# Reading an Antibody Interface on a DUF4440 Domain

## The tyrosine on the helix

Let's begin with one tyrosine. It sits on a helix of our target, a DUF4440 domain-containing protein from Bacillaceae, with two lysines and a glutamate close by. Greasy, aromatic and charged chemistry all meet in one small patch.

Target: MKRLSIFIMLLLVLTACGSSDPEELTLLEGEQADEVADYLRSYKENMIESVNTGDFNNLEPYLITNNSFYHSLRRYTSDLHGEGTTKQLNQFDVNAVYEDEIGEIHADVDEMVTLYERGEESEIFRELRFELVRGGDDSLRIVTIKERK

Our binder is an antibody Fv, a heavy and a light chain.

Starting design: VH: QVQLVQSGAEVKKPGASVKVSCRASGYWFDPYKYSWVRQAPGQGLEWMGWIVPVNGDTDYSQKLQGRVTMTTDTSTNTVYMELRTLQSDDTAVYYCARDYFLLEMAPSKDGKFVWGQGTTVTVSS VL: DVVMTQSPLSLPVTLGQPASISCRSSQSLVRKNGDSDLNWFQQGPGQSPRRLIYKASNRDSGVPDRFSGSGSGTDFTLKISRVEAEDVGVYYCMQDSSKTHTFGGGTKVEIK

A model of the two together, with the target as the first chain:
């Protein structure tokens, strides 16, 4: 029952997260959309802090352990911190939140970040789609991030 | 040293398939976007598609949709492009290129766009 | 599809003189933050291309400062302030404002 539901949900999510297939998307509104938006803002704050402090531990609860995105993000934060690069979040707008036919969550985000590298600043604007899943305990996890363009 | 090294020249008959490899070295392979671009003799550059190894995301040009497949092997830092149902007008030099860093952030301020040496594919009867 | 139109198709220049290449897109390349998603590439004879300019006006690492890009929206220009022999080749603009990317037809720069 609960354990079987967790197993099915995780398997379905993992198989879908590697797909480029367009899904039928249902717009989420109200509390469901707000929950995802608040979760993603919290993720981004911890991501910025992980780069700035070098502490990845607070970021781990947002991720799926051992997927390619997890390993890449861990290396990314370590490399930036080791080089003395810091980040500042300028804009993080969650424009829409969707659910697909297998229950995966897709969130469209516009973000702007300033990087401080070797005494220079650069602003980076991205139009992103976050892909998330829910575990059997309703916790959200970020699977990956894609560009919308 | 950052580089992309492509497989050697191929000669094919119409109707066959070709699979070109592009091996990365000297940098962290996974989070970049990789494009394939071809150039027919005496012609300009034509974008074919891109793939991102870290998440498997792809997009293909409308002209080639259905005939092209791009894949990666992160254990060998290699990107592949397969073009099927070859015709004589698919004769070209095929380039792989490292584009934009796609993980969580845009690339560092001065990220380079890097090209492979090209692979000549000749399609003739 | 976004169509990219370059002019001129052929540009004979005298060494040491300036050169100017135009690129026009069929739709605006401006992102929400004001950046224009327009790149310039250079391909020397028998060589792989290399990027010169990204986001309309930013020089890529290692690109000489005699190359400059300008423009926004739909109209873009690549300038070479003083042409050197090594600048011979074909120049391409490319848009990456959408998932599909599009090159211009190219401008061949050659020495008179």
């Amino acid at each position: 029952m609960k354990r079987l539901s967790i197993f099915i949900m995780l398997l379905l999510v993992l198989t879908a997260c590697g797909s480029s297939d367009p899904e039928e998307l249902t717009l989420l509104e109200g509390e469901q959309a707000d929950e995802v938006a608040d979760y993603l803002r919290s993720y981004k704050e911890n991501m910025i802090e992980s780069v700035n402090t070098g502490d990845f531990n607070n970021l781990e609860p947002y991720l799926i352990t051992n997927n390619s995105f997890y390993h890449s993000l861990r290396r990314y934060t370590s490399d930036l911190h080791g080089e003395g690069t810091t980040k500042q979040l300028n804009q993080f707008d969650v424009n829409a939140v969707y659910e697909d036919e297998i229950g995966e969550i897709h969130a469209d985000v516009d973000e702007m970040v300033t990087l401080y590298e070797r005494g220079e600043e650069s602003e980076i604007f991205r139009e992103l789609r976050f892909e998330l899943v829910r575990g059997g305990d309703d916790s959200l996890r970020i699977v990956t991030i894609k560009e919308r363009k | 040293q950052v580089q992309l090294v492509q497989s050697g020249a191929e000669v094919k008959k119409p109707g066959a398939s070709v699979k070109v490899s592009c091996r990365a070295s000297g940098y962290w392979f996974d989070p970049y976007k990789y494009s394939w671009v071809r150039q027919a003799p005496g012609q300009g550059l034509e974008w074919m598609g891109w793939i991102v190894p870290v998440n498997g995301d792809t997009d293909y040009s409308q002209k080639l949709q259905g005939r092209v497949t791009m894949t990666t092997d992160t254990s060998t830092n290699t990107v592949y492009m397969e073009l099927r149902t070859l015709q004589s007008d698919d004769t070209a030099v095929y380039y792989c290129a490292r584009d934009y860093f796609l993980l969580e952030m845009a690339p560092s301020k001065d990220g380079k766009f890097v090209w492979g040496q090209g692979t000549t594919v000749t399609v003739s009867s | 599809d976004v169509v990219m139109t370059q002019s001129p198709l052929s540009l004979p220049v005298t060494l040491g003189q300036p050169a100017s290449i135009s690129c026009r897109s069929s739709q605006s390349l401006v992102r929400k933050n004001g950046d224009s998603d327009l790149n310039w590439f250079q391909q020397g004879p028998g060589q792989s291309p290399r990027r010169l300019i990204y986001k309309a006006s930013n020089r890529d690492s290692g690109v000489p400062d005699r190359f400059s890009g300008s423009g926004s929206g739909t109209d873009f220009t690549l300038k070479i302030s003083r042409v050197e022999a090594e600048d011979v080749g074909v120049y391409y603009c490319m848009q990456d404002s959408s998932k599909t990317h599009t090159f211009g037809g190219g401008t061949k720069v050659e020495i008179k």

The tyrosine is Y76; its charged neighbors are K44, K87 and E111. I write binder residues with H: or L: for the chain, numbered sequentially along it; residues without a prefix belong to the target. Everything here, structures and binding effects alike, is computed from models, and no experiment has tested it.

In the starting model, H:W28 and H:F101 lie against Y76, while H:E104 forms salt bridges with K44 and K87. The light chain reaches the strand and loop at the edge, around D110, F125 and K149. Each trial mutates the best design so far, which I call the parent sequence.

## Helix face and lysine pair

Trial 1. Modeling suggests that, upon H:W28D, H:M105I and H:K109E together, the binder loses a great deal of affinity for the target. In the parent sequence, H:W28 in CDR-H1 lies against S72, R75 and Y76. In CDR-H3, H:M105 covers Y76, K87, V113 and L115, and the backbone of H:K109 hydrogen-bonds to E117. The variant gives no trustworthy pose, so its new contacts can't be read. Replacing a broad aromatic with a small acid probably contributes, but the three mutations aren't separated. The parent sequence stays.

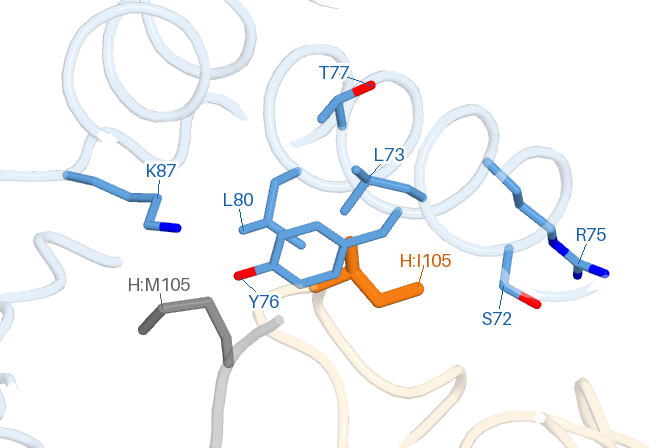
H:M105I laid onto the earlier design's pose, near target residues Y76 and K87, with the old side chain gray, the new one orange and the target's residues blue. Throughout, dashed lines are the polar contacts of just the one model drawn; the description keeps to bonds found in a majority of the models.

Trial 2. Should H:A106Y be made, recognition of the target is predicted to deteriorate. The alanine, in CDR-H3, makes only a small contact with I124. The tyrosine does much more on paper: it hydrogen-bonds to K44 and E111 and lies against K87, V113, L115, I124 and R126. So the contact list doesn't explain the loss. The bulk of the new ring may carry a cost that the list doesn't show. The parent sequence is unchanged.

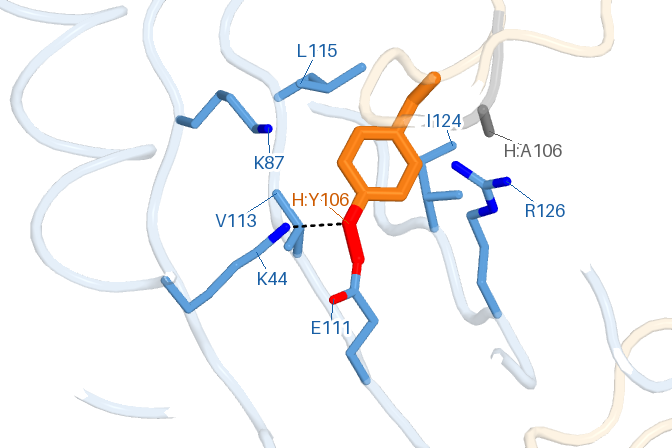
H:A106Y with target residues K44, K87, E111 and I124.

## The tip of CDR-H3 and its surroundings

Trial 3. Comment attached to H:F101Y, L:R31H and L:S97E: as a set, they seem to hurt binding badly, the model predicts. H:F101 rests on Y76. L:R31, in CDR-L1, sits near K149, where two positive charges face each other, and L:S97, in CDR-L3, only grazes K149. No reliable pose emerges for the variant. On charge alone, L:S97E ought to suit K149, so the contacts leave this result unexplained. Nothing carries forward.

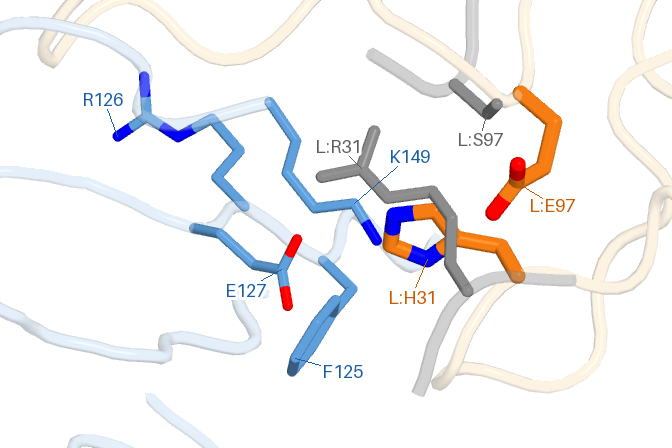
L:R31H and L:S97E near target residues F125, E127 and K149.

Trial 4. Where H:L103F is made, this binder's affinity is predicted to climb. The leucine, at the tip of CDR-H3, touches F69 and S72. The phenylalanine keeps both and adds L73, Y76 and I145, though the backbone hydrogen bond to R126 goes. Next door, H:E104 gains contact with V113 and L115. The likely reason is size: a larger, nonpolar ring covers more of this greasy patch. H:L103F joins the parent sequence.

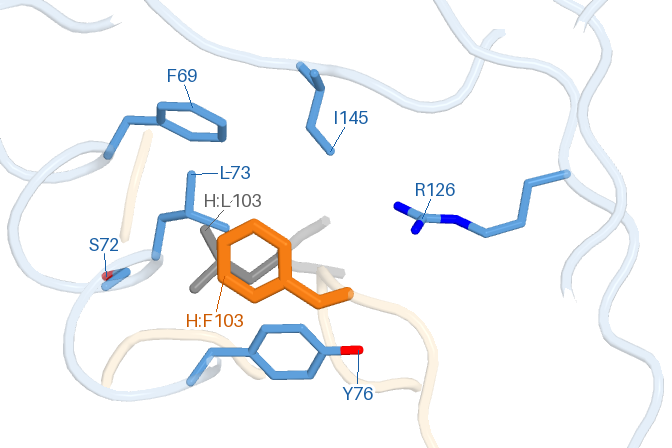
H:L103F with target residues F69, S72, L73, Y76 and I145.

Trial 5. H:D57S, H:F103Y and L:N33Y, compared with the parent sequence, are predicted to reduce affinity for the target sharply. H:D57, in CDR-H2, lies along K146, H:F103 fills the patch just described, and L:N33, in CDR-L1, touches F125. The variant has no dependable pose. Tyrosine keeps the ring at 103 but adds a polar hydroxyl, which may sit poorly among nonpolar neighbors. The trio can't be untangled, and the parent sequence holds.

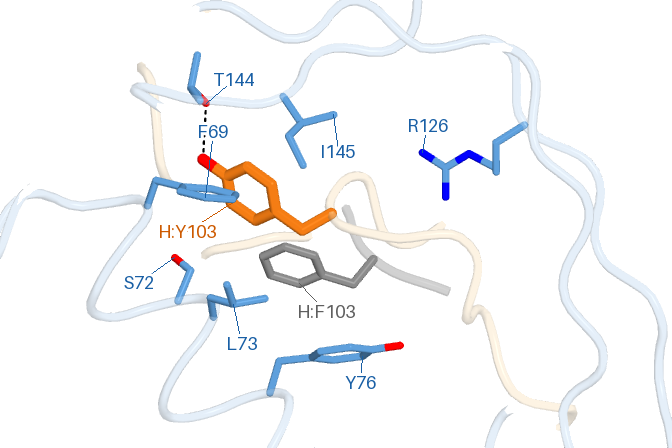
H:F103Y with target residues F69, L73, Y76 and I145.

Trial 6. The binder is changed by H:K33N, H:F103V and L:S98N. What follows for binding, by prediction, is severe impairment. H:K33, in CDR-H1, pairs its positive charge with E147; L:S98, in CDR-L3, makes only fleeting contact with K149. Again the model can't place the variant securely. Valine is smaller than phenylalanine and probably leaves part of the patch around F69 and Y76 uncovered, though the other two mutations may share the blame. The parent sequence stands.

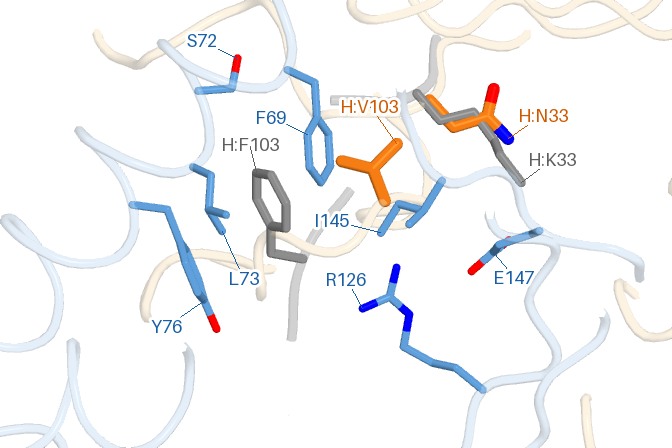
H:F103V and H:K33N laid onto the earlier design's pose, with target residues F69, Y76 and E147.

Trial 7. Modeling suggests that, upon H:D57N, L:N33L and L:K99R, the binder loses much of its affinity for the target. H:D57 lies beside K146, L:N33 beside F125, and L:K99, in CDR-L3, beside R148 and K149. The new pose is too uncertain to read. Asparagine is close to aspartate in size but lacks its negative charge, which may matter next to a lysine. That remains a guess while three mutations move together. None is kept.

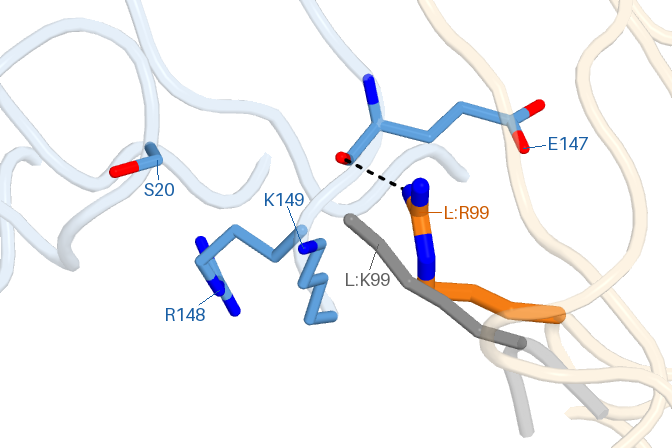
L:K99R with target residues E147, R148 and K149.

Trial 8. Should H:T58Y, H:F103T and L:K32L be made, recognition of the target is predicted to deteriorate markedly. This time there is a pose, and it has shifted. H:Y58 picks up G18, S19 and S20, yet H:T103 keeps none of the phenylalanine's packing and has only a backbone hydrogen bond to R126. L:L32 still touches F125 but loses the salt bridge with D110. The small, polar threonine plausibly gives up the greasy patch, though the loss can't be pinned on it alone. The parent sequence remains.

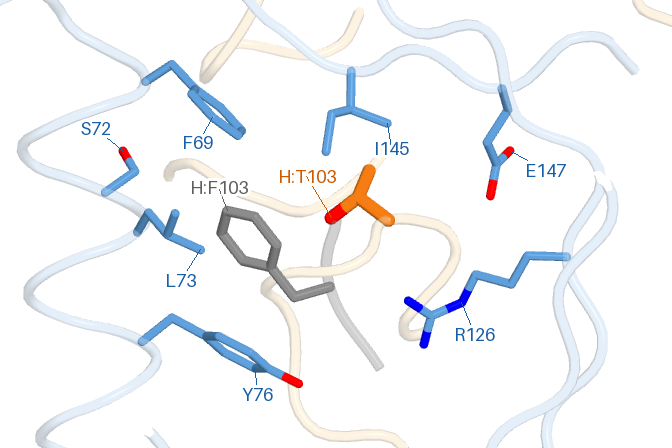
H:F103T with target residues F69, L73, Y76, R126 and I145.

## The light-chain edge

Trial 9. Comment attached to L:S98L: it seems not to matter for binding, according to the model. Serine and leucine alike make only marginal contact with K149. Elsewhere, H:Y100 comes to rest on E147 and L:K32 on D110, without a predicted benefit. A side chain this peripheral probably has little to gain from size. The parent sequence is kept.

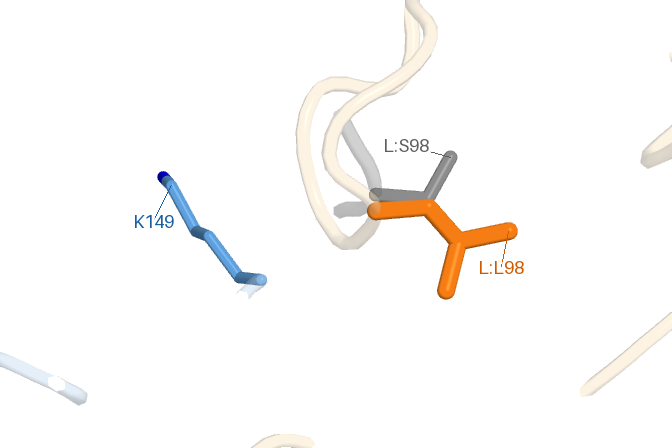
L:S98L near target residue K149.

Trial 10. Where H:F103A, L:N33F and L:S97D are made, this binder's affinity is predicted to slip a long way. H:F103 is the residue spread over F69, S72, L73, Y76 and I145; L:N33 touches F125, and L:S97 skims K149. No confident placement comes out of the model. Alanine is probably too small to cover what phenylalanine covers, but its two companions cloud the reading. The parent sequence goes on as before.

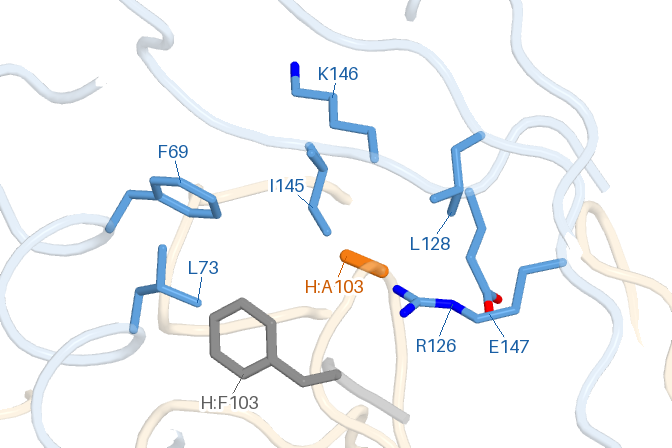
H:F103A laid onto the earlier design's pose, with target residues F69, L73 and I145.

Trial 11. L:S97E, compared with the parent sequence, is predicted to reduce affinity for the target. Here it stands alone, and it does form a salt bridge with K149. Meanwhile H:N55 loses its hydrogen bond to T144, and H:E104 loses its backbone hydrogen bond to Y76 and its contact with V113. One charge pair at the edge may not repay those losses nearer the center. The mutation is dropped.

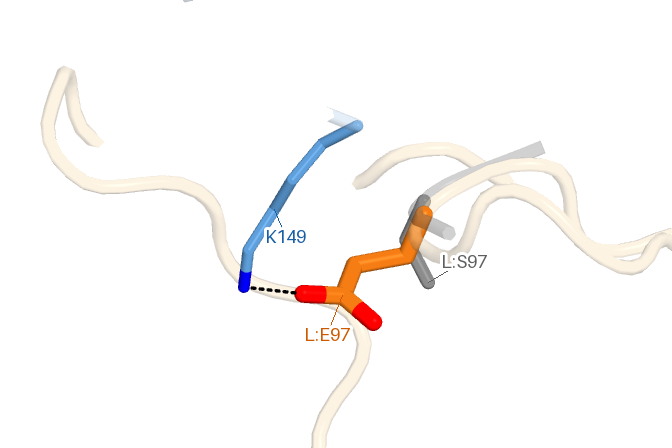
L:S97E with target residue K149.

Trial 12. The binder is changed by L:S98T. What follows for binding is, by prediction, no net effect. Threonine touches K149 as lightly as serine does. H:Y100 gains a hydrogen bond to E147 and H:K109 a salt bridge with E83, while L:K99 loses its contact with R148. The substitution is small and at the margin, which fits a flat result. The parent sequence still has serine here.

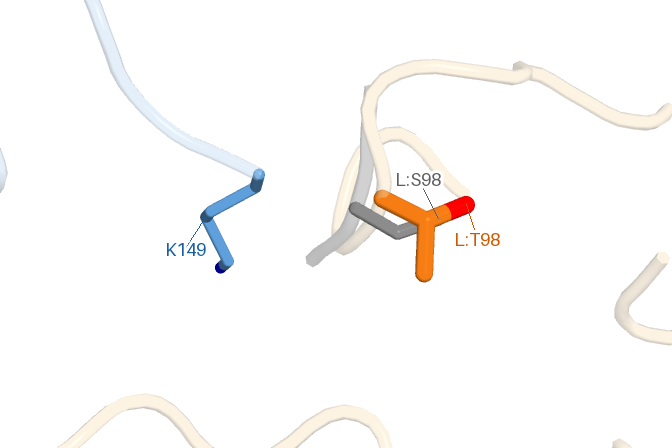
L:S98T near target residue K149.

## Across both chains

Trial 13. Modeling suggests that, upon H:W28D, H:M105E and L:R31V, the binder loses affinity for the target. H:E105 looks attractive, with salt bridges to K44, K87 and R126, but it also sits near the like-charged E111. H:D28 hydrogen-bonds to S72 and still touches R75, but no longer reaches Y76. L:V31 has no lasting contact. The pose shifts, and H:N55 lets go of T144. Losing the tryptophan's aromatic surface may outweigh the new charge pairs, though the trial can't prove it. The parent sequence stays.

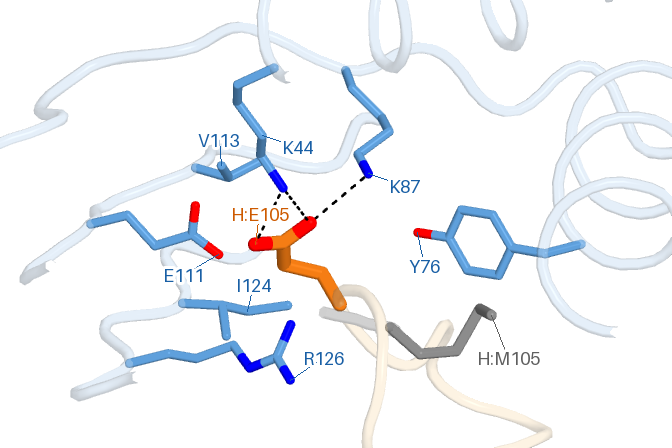
H:M105E, with the old binder laid onto the new pose, and target residues K44, K87, E111 and R126.

Trial 14. Should H:F103M be made, recognition of the target is predicted to deteriorate badly. This is a single mutation, so the loss belongs to it. Methionine holds on to F69 but loses S72, L73, Y76 and I145, gaining a backbone hydrogen bond to R126. H:W28 also comes away from Y76. Methionine is nonpolar too, so what's missing is probably the broad aromatic ring. Phenylalanine remains in the parent sequence.

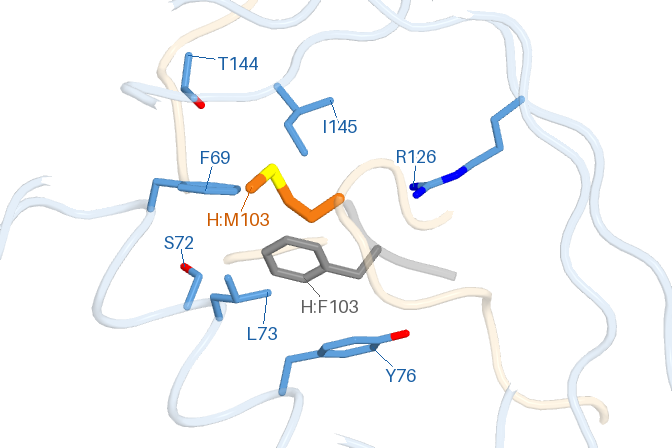
H:F103M with target residues F69, S72, L73, Y76 and I145.

Trial 15. Comment attached to H:A106N, L:S98T and L:K99R: together, they seem to help binding, the model predicts. H:N106 hydrogen-bonds to E117 and E120, where alanine made only slight contact. L:R99 stays on R148 and K149 and adds a side-chain hydrogen bond to the backbone of E147. The salt bridge from H:K33 to E147 disappears. New polar contacts are the likely source of the gain, but H:A106N and L:K99R aren't separated; L:S98T did nothing noticeable alone. All three join the parent sequence.

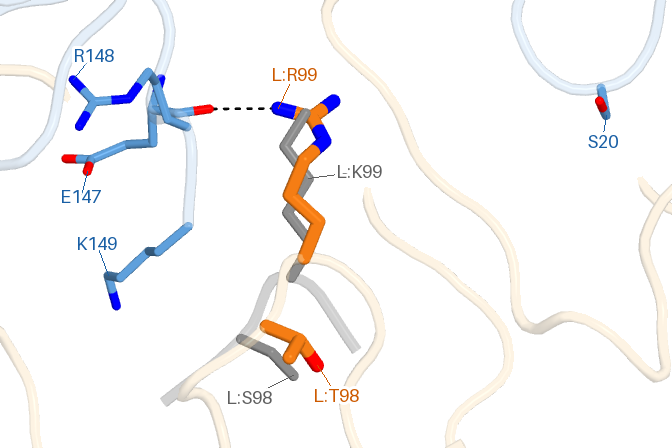
L:K99R and L:S98T with target residues E147, R148 and K149.

This is the best design overall, predicted to bind far better than the start. It carries H:L103F, H:A106N, L:S98T and L:K99R.

Final design: VH: QVQLVQSGAEVKKPGASVKVSCRASGYWFDPYKYSWVRQAPGQGLEWMGWIVPVNGDTDYSQKLQGRVTMTTDTSTNTVYMELRTLQSDDTAVYYCARDYFLFEMNPSKDGKFVWGQGTTVTVSS VL: DVVMTQSPLSLPVTLGQPASISCRSSQSLVRKNGDSDLNWFQQGPGQSPRRLIYKASNRDSGVPDRFSGSGSGTDFTLKISRVEAEDVGVYYCMQDSTRTHTFGGGTKVEIK

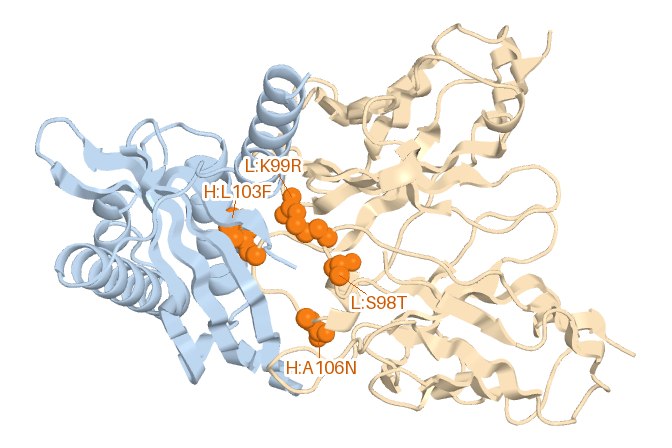
The whole final complex, target pale blue and binder pale orange, with the side chains that differ from the start as orange spheres.

## What this target wants from a binder

The predictions favor a greasy, aromatic center with charge around it. Position H:103 has the clearest case: phenylalanine beats leucine, and methionine alone costs dearly. Tyrosine, valine, threonine and alanine also fall there, though always in company. Keep H:W28 over Y76, since aspartate appears only in losing sets.

Beside that center, the models keep an acid at H:104 to meet K44 and K87, a position never varied here. An acid at H:57 suits K146; serine and asparagine fall there, but never alone. At H:106, a modest polar side chain facing E117 and E120 looks better than a large ring, with the doubt that asparagine arrived alongside L:K99R.

On the light chain, L:K32 pairs with D110, and L:N33 is best left alone, as larger nonpolar or aromatic replacements appear only in losing sets. L:98 tolerates leucine or threonine. Arginine at L:99 is promising but unproven, having been in both a losing and a winning set. Avoid glutamate at L:97, however tempting K149 looks: a new salt bridge at the edge is no bargain if the center loosens.